User: My starting design is an antibody Fv against a MoaD/ThiS family protein from Lactobacillaceae.

Target: MVTVQLRGIAEGRLGVNHIAYDLRLGSKVKDMIKKVVSLDEDLKHNIFNTTLNEPRKLCRVLVNGELAQFNQTLKTTDSVALVGVVTCDG

Starting design: VH: QVQLVQSGAEVKKPGASVKVSCRASGYTFSKYYLSWVRQAPGQGLEWMGWILSKIKKADYSQKLQGRVTMTTDTSTNTVYMELRTLQSDDTAVYYCARGSGPQIPLNSGNGIEVWGQGTTVTVSS VL: DVVMTQSPLSLPVTLGQPASISCRSSQSLDNLDGDSSLNWFQQGPGQSPRRLIYKASNRASGVPDRFSGSGSGTDFTLKISRVEAEDVGVYYCMQHIDGLYTFGGGTKVEIK

Folding the sequences together gives this model.
């Protein structure tokens, strides 16, 4: 199990600042994002591409303080934050 | 002591809806999942879905998606399950069930720990 | 979806003898923490289910020592070391990975 900190739109939509994610062998950042967005359809629309079954490229996750790749494997010792999506505001 | 007390038996006609209540006591309501599980006569257990009482979000089994709605009333520590468009094969005992340990969202913990007494729903013409 | 398969479907047993129930999953239930997301329940006639085992091998509070769970990955076993009359009923395994629960089909234990 890893604790995932929530910021930005994820925190706002879900009303909590963290969640727990149960790791399986080979669990990746994208698998965690998919599970988080399953909790809220508007969040899913904002950060997940359901046609490609993957997070949108503007979705940002930090692992141990550094921007993570979506295919990066998670470990139980990782510090994880889902920090949001860069908006196209100009 | 943790208790889940369900509403009484229901008899319904095909096409109707049923709404079963589950009143929780003996723990902090907002910290735990509640699931609904049903059991047709002589059959096994079938998971219907769960609801996170803190954020009021629910997820349903694919089989029942579109026919079932789960809600909470935090002022009474009560979870409701509504099943619509009833057919005879919806005849079953309906259980509410609480997850184990305090839960952070998405943490299934140790699965199901506490079961309600069950509510018999009979769907007949 | 994770498919759970129990065997046998019916298990007639002699009092005082051991009993063993198998549960198989279509995918691994193991967590990286070293446990498995599997429950065992007992349901007596006319009763609600009762949890026996969690995390594949831990007895729930108040469950007698004669019940034990074992296994990992996709293969799990519930054992009763010496069957007593009150052990009759239907036993279910349940997986709970990702918060989506699937029950096995059940194993009916009855006294010969």
């Amino acid at each position: 199990m890893v604790t995932v900190q929530l910021r930005g739109i994820a925190e706002g939509r879900l009303g909590v600042n963290h969640i727990a994610y149960d790791l399986r062998l080979g669990s990746k950042v994208k698998d965690m994002i998919k599970k988080v967005v399953s909790l809220d359809e508007d969040l899913k629309h904002n950060i997940f591409n359901t046609t490609l079954n993957e997070p949108r490229k503007l979705c940002r996750v930090l692992v141990n303080g550094e921007l993570a790749q979506f295919n990066q494997t998670l470990k139980t010792t990782d510090s994880v934050a889902l920090v949001g999506v860069v908006t196209c505001d100009g | 002591q943790v208790q889940l007390v369900q509403s009484g038996a229901e008899v319904k006609k095909p096409g109707a809806s049923v709404k079963v209540s589950c009143r929780a006591s003996g723990y902090t309501f907002s910290k735990y999942y509640l699931s609904w599980v049903r059991q047709a006569p002589g059959q096994g257990l079938e998971w219907m879905g769960w609801i996170l009482s803190k954020i009021k979000k629910a997820d349903y089994s694919q089989k029942l998606q579109g026919r079932v709605t789960m809600t909470t009333d935090t002022s009474t520590n009560t979870v409701y399950m509504e099943l619509r468009t009833l057919q005879s094969d919806d005849t079953a005992v309906y259980y509410c069930a609480r997850g184990s340990g305090p839960q952070i969202p998405l943490n299934s913990g140790n699965g199901i720990e506490v079961w309600g007494q069950g509510t018999t729903v009979t769907v007949s013409s | 979806d994770v498919v759970m398969t129990q065997s046998p479907l019916s298990l007639p047993v002699t009092l005082g003898q051991p009993a063993s129930i198998s549960c198989r999953s279509s995918q691994s239930l193991d967590n990286l923490d070293g446990d498995s997301s599997l429950n065992w329940f007992q349901q007596g006639p006319g009763q609600s289910p009762r949890r026996l085992i969690y995390k594949a091998s831990n007895r729930a509070s108040g469950v007698p020592d004669r019940f034990s769970g074992s296994g990992s990955g996709t293969d799990f076993t519930l054992k009763i070391s010496r069957v007593e009359a009150e052990d009759v009923g239907v036993y279910y395994c349940m997986q709970h990975i990702d918060g989506l629960y699937t029950f096995g089909g059940g194993t009916k234990v009855e006294i010969k």

How does it sit on the target?

Advisor: It has no reliably predicted placement. Every structure and outcome here reflects a computed view of the interface, with no laboratory measurement behind it. Binder residues are marked VH or VL and numbered sequentially along each chain.

User: What do VL D98G and L100P do together?

Advisor: The variant ranks lower, so the start remains the incumbent, the best design so far. Glycine loosens a backbone and proline restricts it, but with neither design clearly docked, contacts cannot explain these CDR-L3 changes.

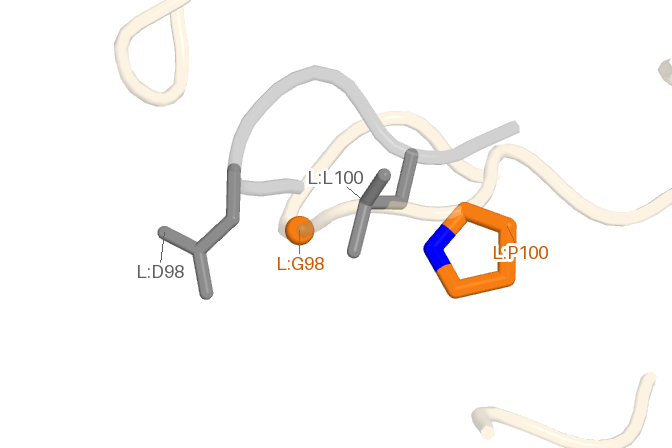
VL D98G and L100P, with no target residue near enough to draw; close-ups show old side chains gray, new ones orange and target residues blue. Only one of the repeated predictions is pictured each time, with dashes for its possible hydrogen bonds; the discussion ignores those that don't recur across predictions.

User: And VH P105F?

Advisor: Predicted affinity is far higher, and this variant becomes the incumbent. A definite pose emerges, with the CDR-H3 phenylalanine against target M1, A20 and D22. The gain could come from added packing, from freeing the loop of proline, or both.

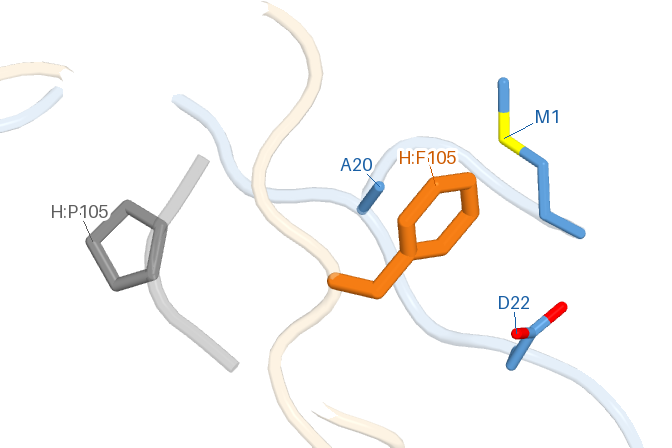
VH P105F with target M1, A20 and D22.

User: How does VL I97P fare?

Advisor: It is predicted to be strongly deleterious. In CDR-L3, I97 rests against target R24 and hydrogen-bonds to it through its own backbone. Proline may distort that arrangement, and the placement becomes uncertain.

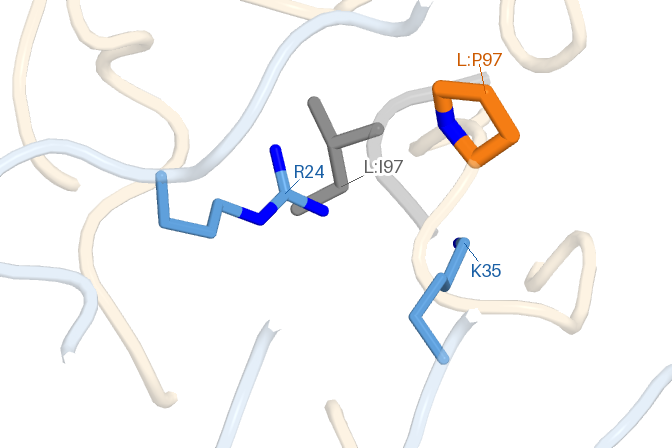
VL I97P with target R24 and K35.

User: What about VL N31D with VL I97N?

Advisor: This pair ranks far lower and has no dependable pose. VL N31 lies against target D22 and hydrogen-bonds to R24, so aspartate might be repelled by D22. Meanwhile, VL I97N replaces a hydrophobic neighbour of R24 with a polar one. Either could be responsible.

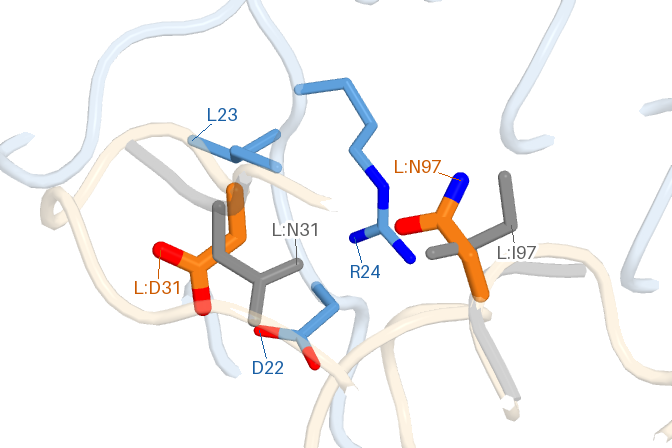
VL N31D and I97N with target D22, L23 and R24.

User: What happens with VH L34I and F105T?

Advisor: The variant is a far better predicted binder and takes over as incumbent, carrying both mutations forward. VH 34, in CDR-H1, makes no persistent target contact before or after. VH T105 still touches target M1 and A20 but leaves D22.

Nearby, VH Q103 gains a hydrogen bond to target H18 and packing with H18 and I19, while VH K54 leaves V16 and VH N107 stops packing against Y21 and D22. The smaller, branched threonine may let CDR-H3 settle differently along the target strand, though neither mutation can be credited alone.

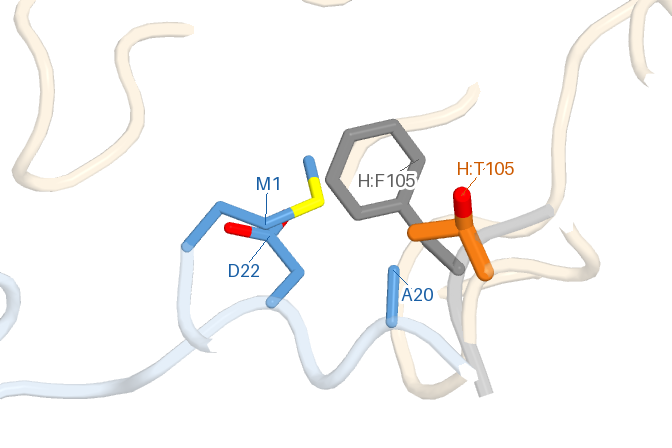
VH F105T with target M1, A20 and D22.

User: What does VH L52Q do?

Advisor: It is markedly inferior by the score. This CDR-H2 leucine only grazes target L39, and glutamine makes no lasting contact. The cost may be indirect: VH Q103 loses target H18 and I19, while VH K54 and N107 resume their earlier packing.

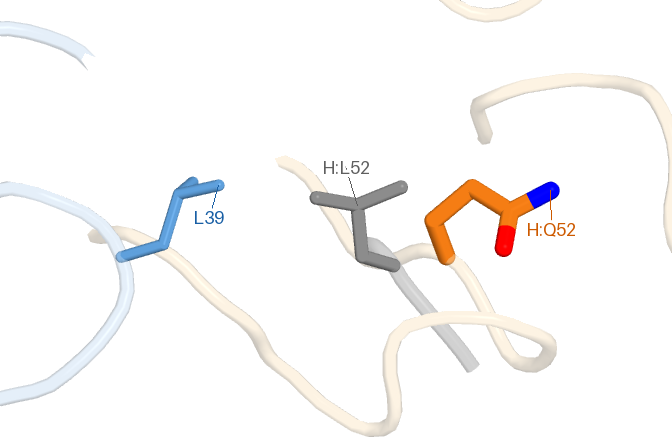
VH L52Q with target L39.

User: And VH I55T with VL N31L?

Advisor: Predicted affinity is much lower, and the pose is no longer clear. VH I55 covers target L14 and L39, a hydrophobic helical patch that probably suits threonine less. VL N31 only brushes target D22 in this incumbent, but its replacement may contribute too.

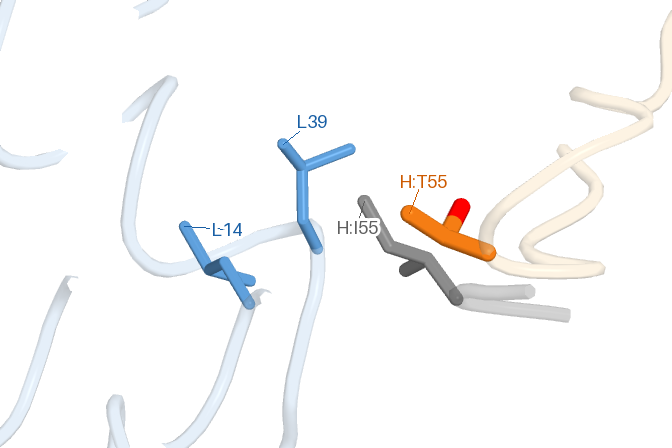
VH I55T with target L14 and L39.

User: How about VH I104Y and S108T?

Advisor: The variant ranks far lower, although both positions keep their contacts. VH Y104 retains packing with target I19 and the backbone hydrogen bond with A20, and VH T108 still bonds to D22.

Elsewhere, VH I55 loses target L39 and VH Q103 loses H18, while new packing appears at V16, Y21 and D22. The added bulk perhaps shifts the loops.

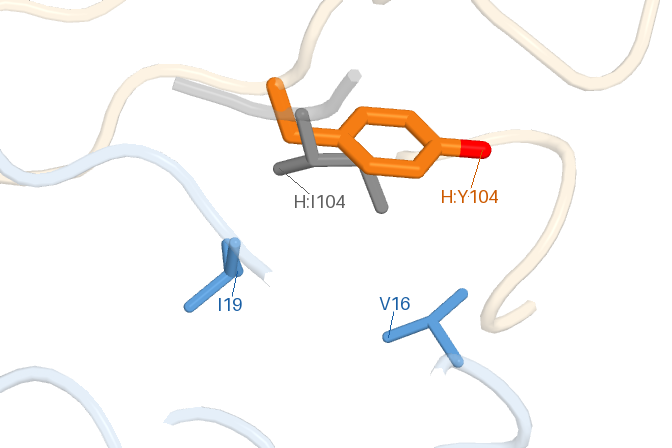
VH I104Y with target V16 and I19.

User: What is the effect of VH T105S?

Advisor: It makes a much poorer predicted binder. Serine hydrogen-bonds to target D22 but gives up threonine's packing with M1 and A20. VH Q103 trades target H18 and I19 for a hydrogen bond to T3, and VH K57 gains one to the S38 backbone. Threonine's methyl group seems to help seat the loop in a way these new bonds cannot replace.

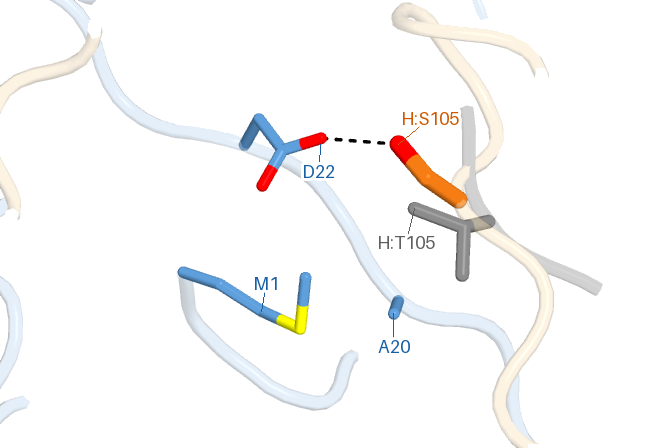
VH T105S with target M1, A20 and D22.

User: What about VH T105M with VL L32Y?

Advisor: Together they are predicted to be strongly deleterious. Methionine keeps target M1 and A20 and adds D22, as phenylalanine does. The CDR-L1 tyrosine preserves leucine's contacts with target L23, R24, L25 and T76, adding a backbone hydrogen bond with L23. However, packing is lost between VH Q103 and target I19, and between VL D33 and target M1, so the larger side chains may displace their neighbours.

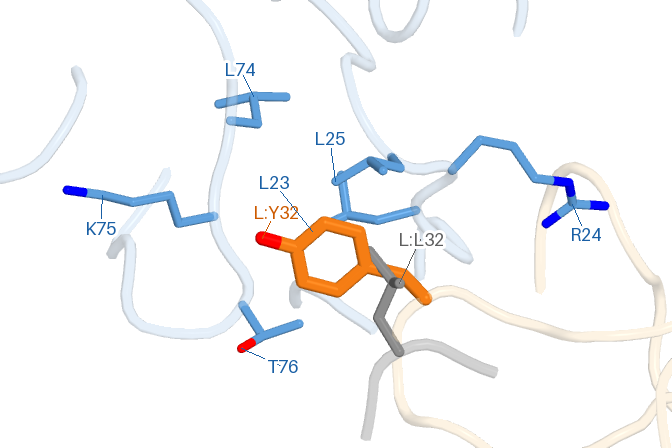
VL L32Y with target L23, R24, L25, L74, K75 and T76.

User: How does VH L106M compare?

Advisor: It ranks lower. Leucine nestles among target I19, Y21, K35, V36 and L39, while its backbone pairs with those of A20 and D22. Methionine reaches V4 but loses L39 and the D22 bond, and VH Q103 loses its bond to H18. Leucine's branched shape probably fits better between strand and helix.

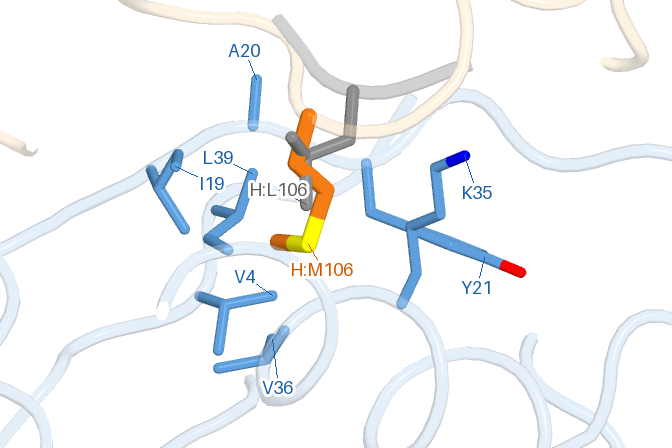
VH L106M with target V4, I19, A20, Y21, K35, V36 and L39.

User: And VH I55T with VL D33W?

Advisor: By the score this is far inferior, and it has no reliable placement. VH I55T again shrinks the side chain facing target L14 and L39. VL D33 touches target M1 and hydrogen-bonds to its backbone, a role bulky tryptophan is unlikely to fill. Their separate costs are unknown.

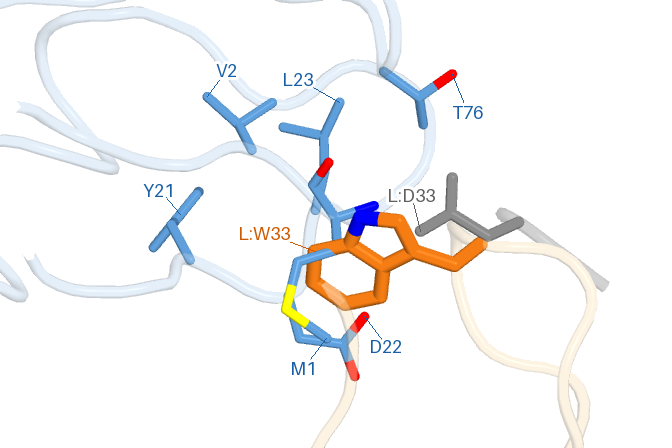
VL D33W with target M1, V2, Y21, D22, L23 and T76.

User: What do VH T105R and L106E do?

Advisor: Predicted affinity is far lower, with no settled pose. Glutamate brings charge to leucine's largely hydrophobic site, plausibly a penalty even with target K35 nearby. Arginine may also crowd the spot where threonine meets target M1 and A20.

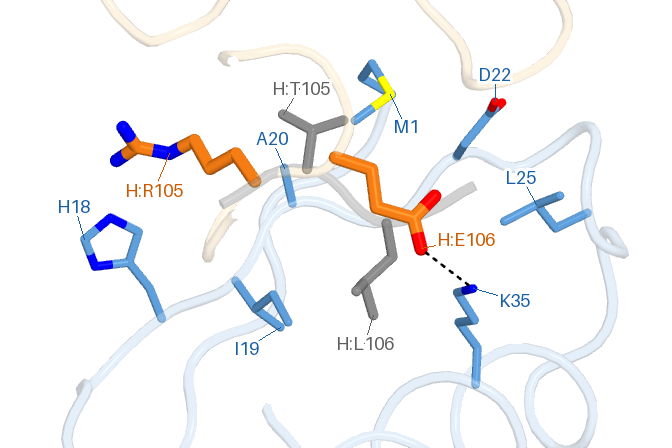
VH T105R and L106E with target M1, H18, I19, A20, D22, L25 and K35.

User: How about VH K57M and N107Q?

Advisor: The variant is a much poorer predicted binder and cannot be placed with confidence. In the incumbent, VH K57 leans on target L39 and VH N107 hydrogen-bonds to the D22 backbone. The longer glutamine might misplace its amide, but the methionine could matter as well.

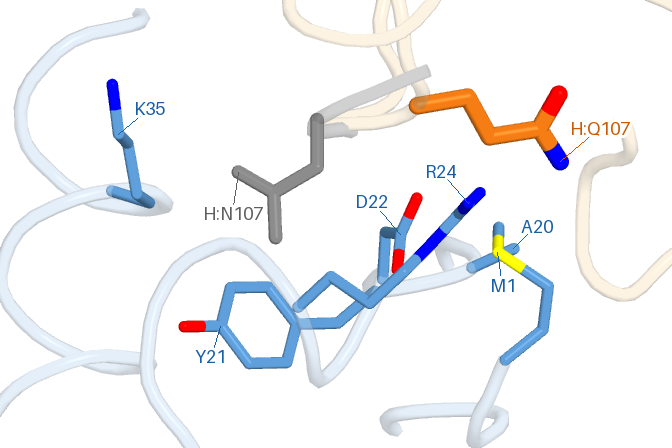
VH N107Q with target M1, A20, Y21, D22, R24 and K35.

User: And VH N107S?

Advisor: It ranks far lower. Serine keeps the bond to the target D22 backbone and adds packing with Y21 and D22, so local contacts do not explain the drop. Despite other gains, VH Q103 loses its H18 hydrogen bond and I19 packing, which may matter more.

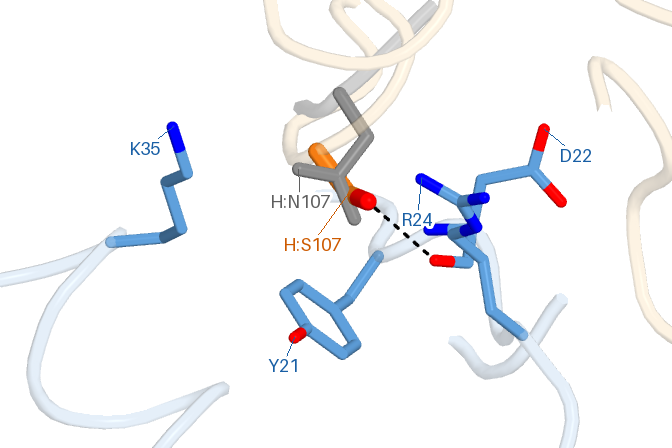
VH N107S with target Y21, D22, R24 and K35.

User: Which design is best overall?

Advisor: The incumbent, carrying VH L34I and P105T relative to the start. It ranks far higher than the start and has a confidently predicted interface.

Final design: VH: QVQLVQSGAEVKKPGASVKVSCRASGYTFSKYYISWVRQAPGQGLEWMGWILSKIKKADYSQKLQGRVTMTTDTSTNTVYMELRTLQSDDTAVYYCARGSGPQITLNSGNGIEVWGQGTTVTVSS VL: DVVMTQSPLSLPVTLGQPASISCRSSQSLDNLDGDSSLNWFQQGPGQSPRRLIYKASNRASGVPDRFSGSGSGTDFTLKISRVEAEDVGVYYCMQHIDGLYTFGGGTKVEIK

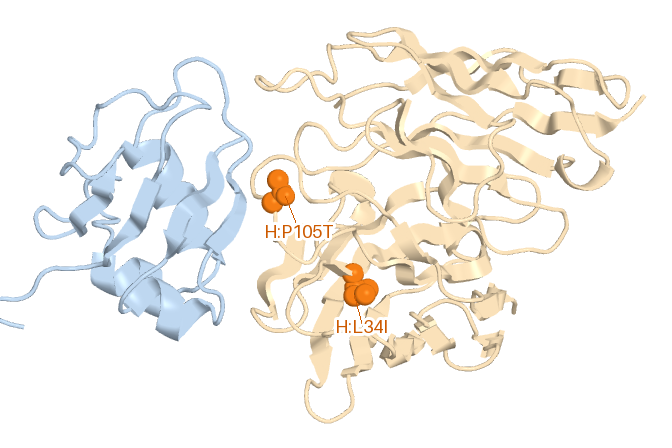
The final complex, target pale blue and binder pale orange, with the side chains from VH L34I and P105T as orange spheres.

User: What does this target want from a binder?

Advisor: The predictions favor a CDR-H3 running along target H18 to D22, with backbone pairing from VH I104 and L106. They prefer leucine at VH 106 between strand and helix, compact threonine at VH 105 against target M1 and A20, and polar VH N107 and S108 at D22. VH Q103 against target H18 and I19 appears to mark good seating, since every clearly docked variant of this design loses some of that contact and ranks lower.

On the flanks, hydrophobic VH I55 covers target L14 and L39, with VH K57 alongside. VL L32 covers target L23 to L25 and T76, VL D33 bonds to M1, and the VL I97 backbone bonds to R24.

The predictions disfavor serine at VH 105 or 107, methionine at VH 106, glutamine at VH 52 and proline at VL 97. Added charge or bulk in CDR-H3 and threonine at VH 55 also look unfavorable, though that evidence comes from paired mutations. New contacts seem worth little when they unseat existing ones.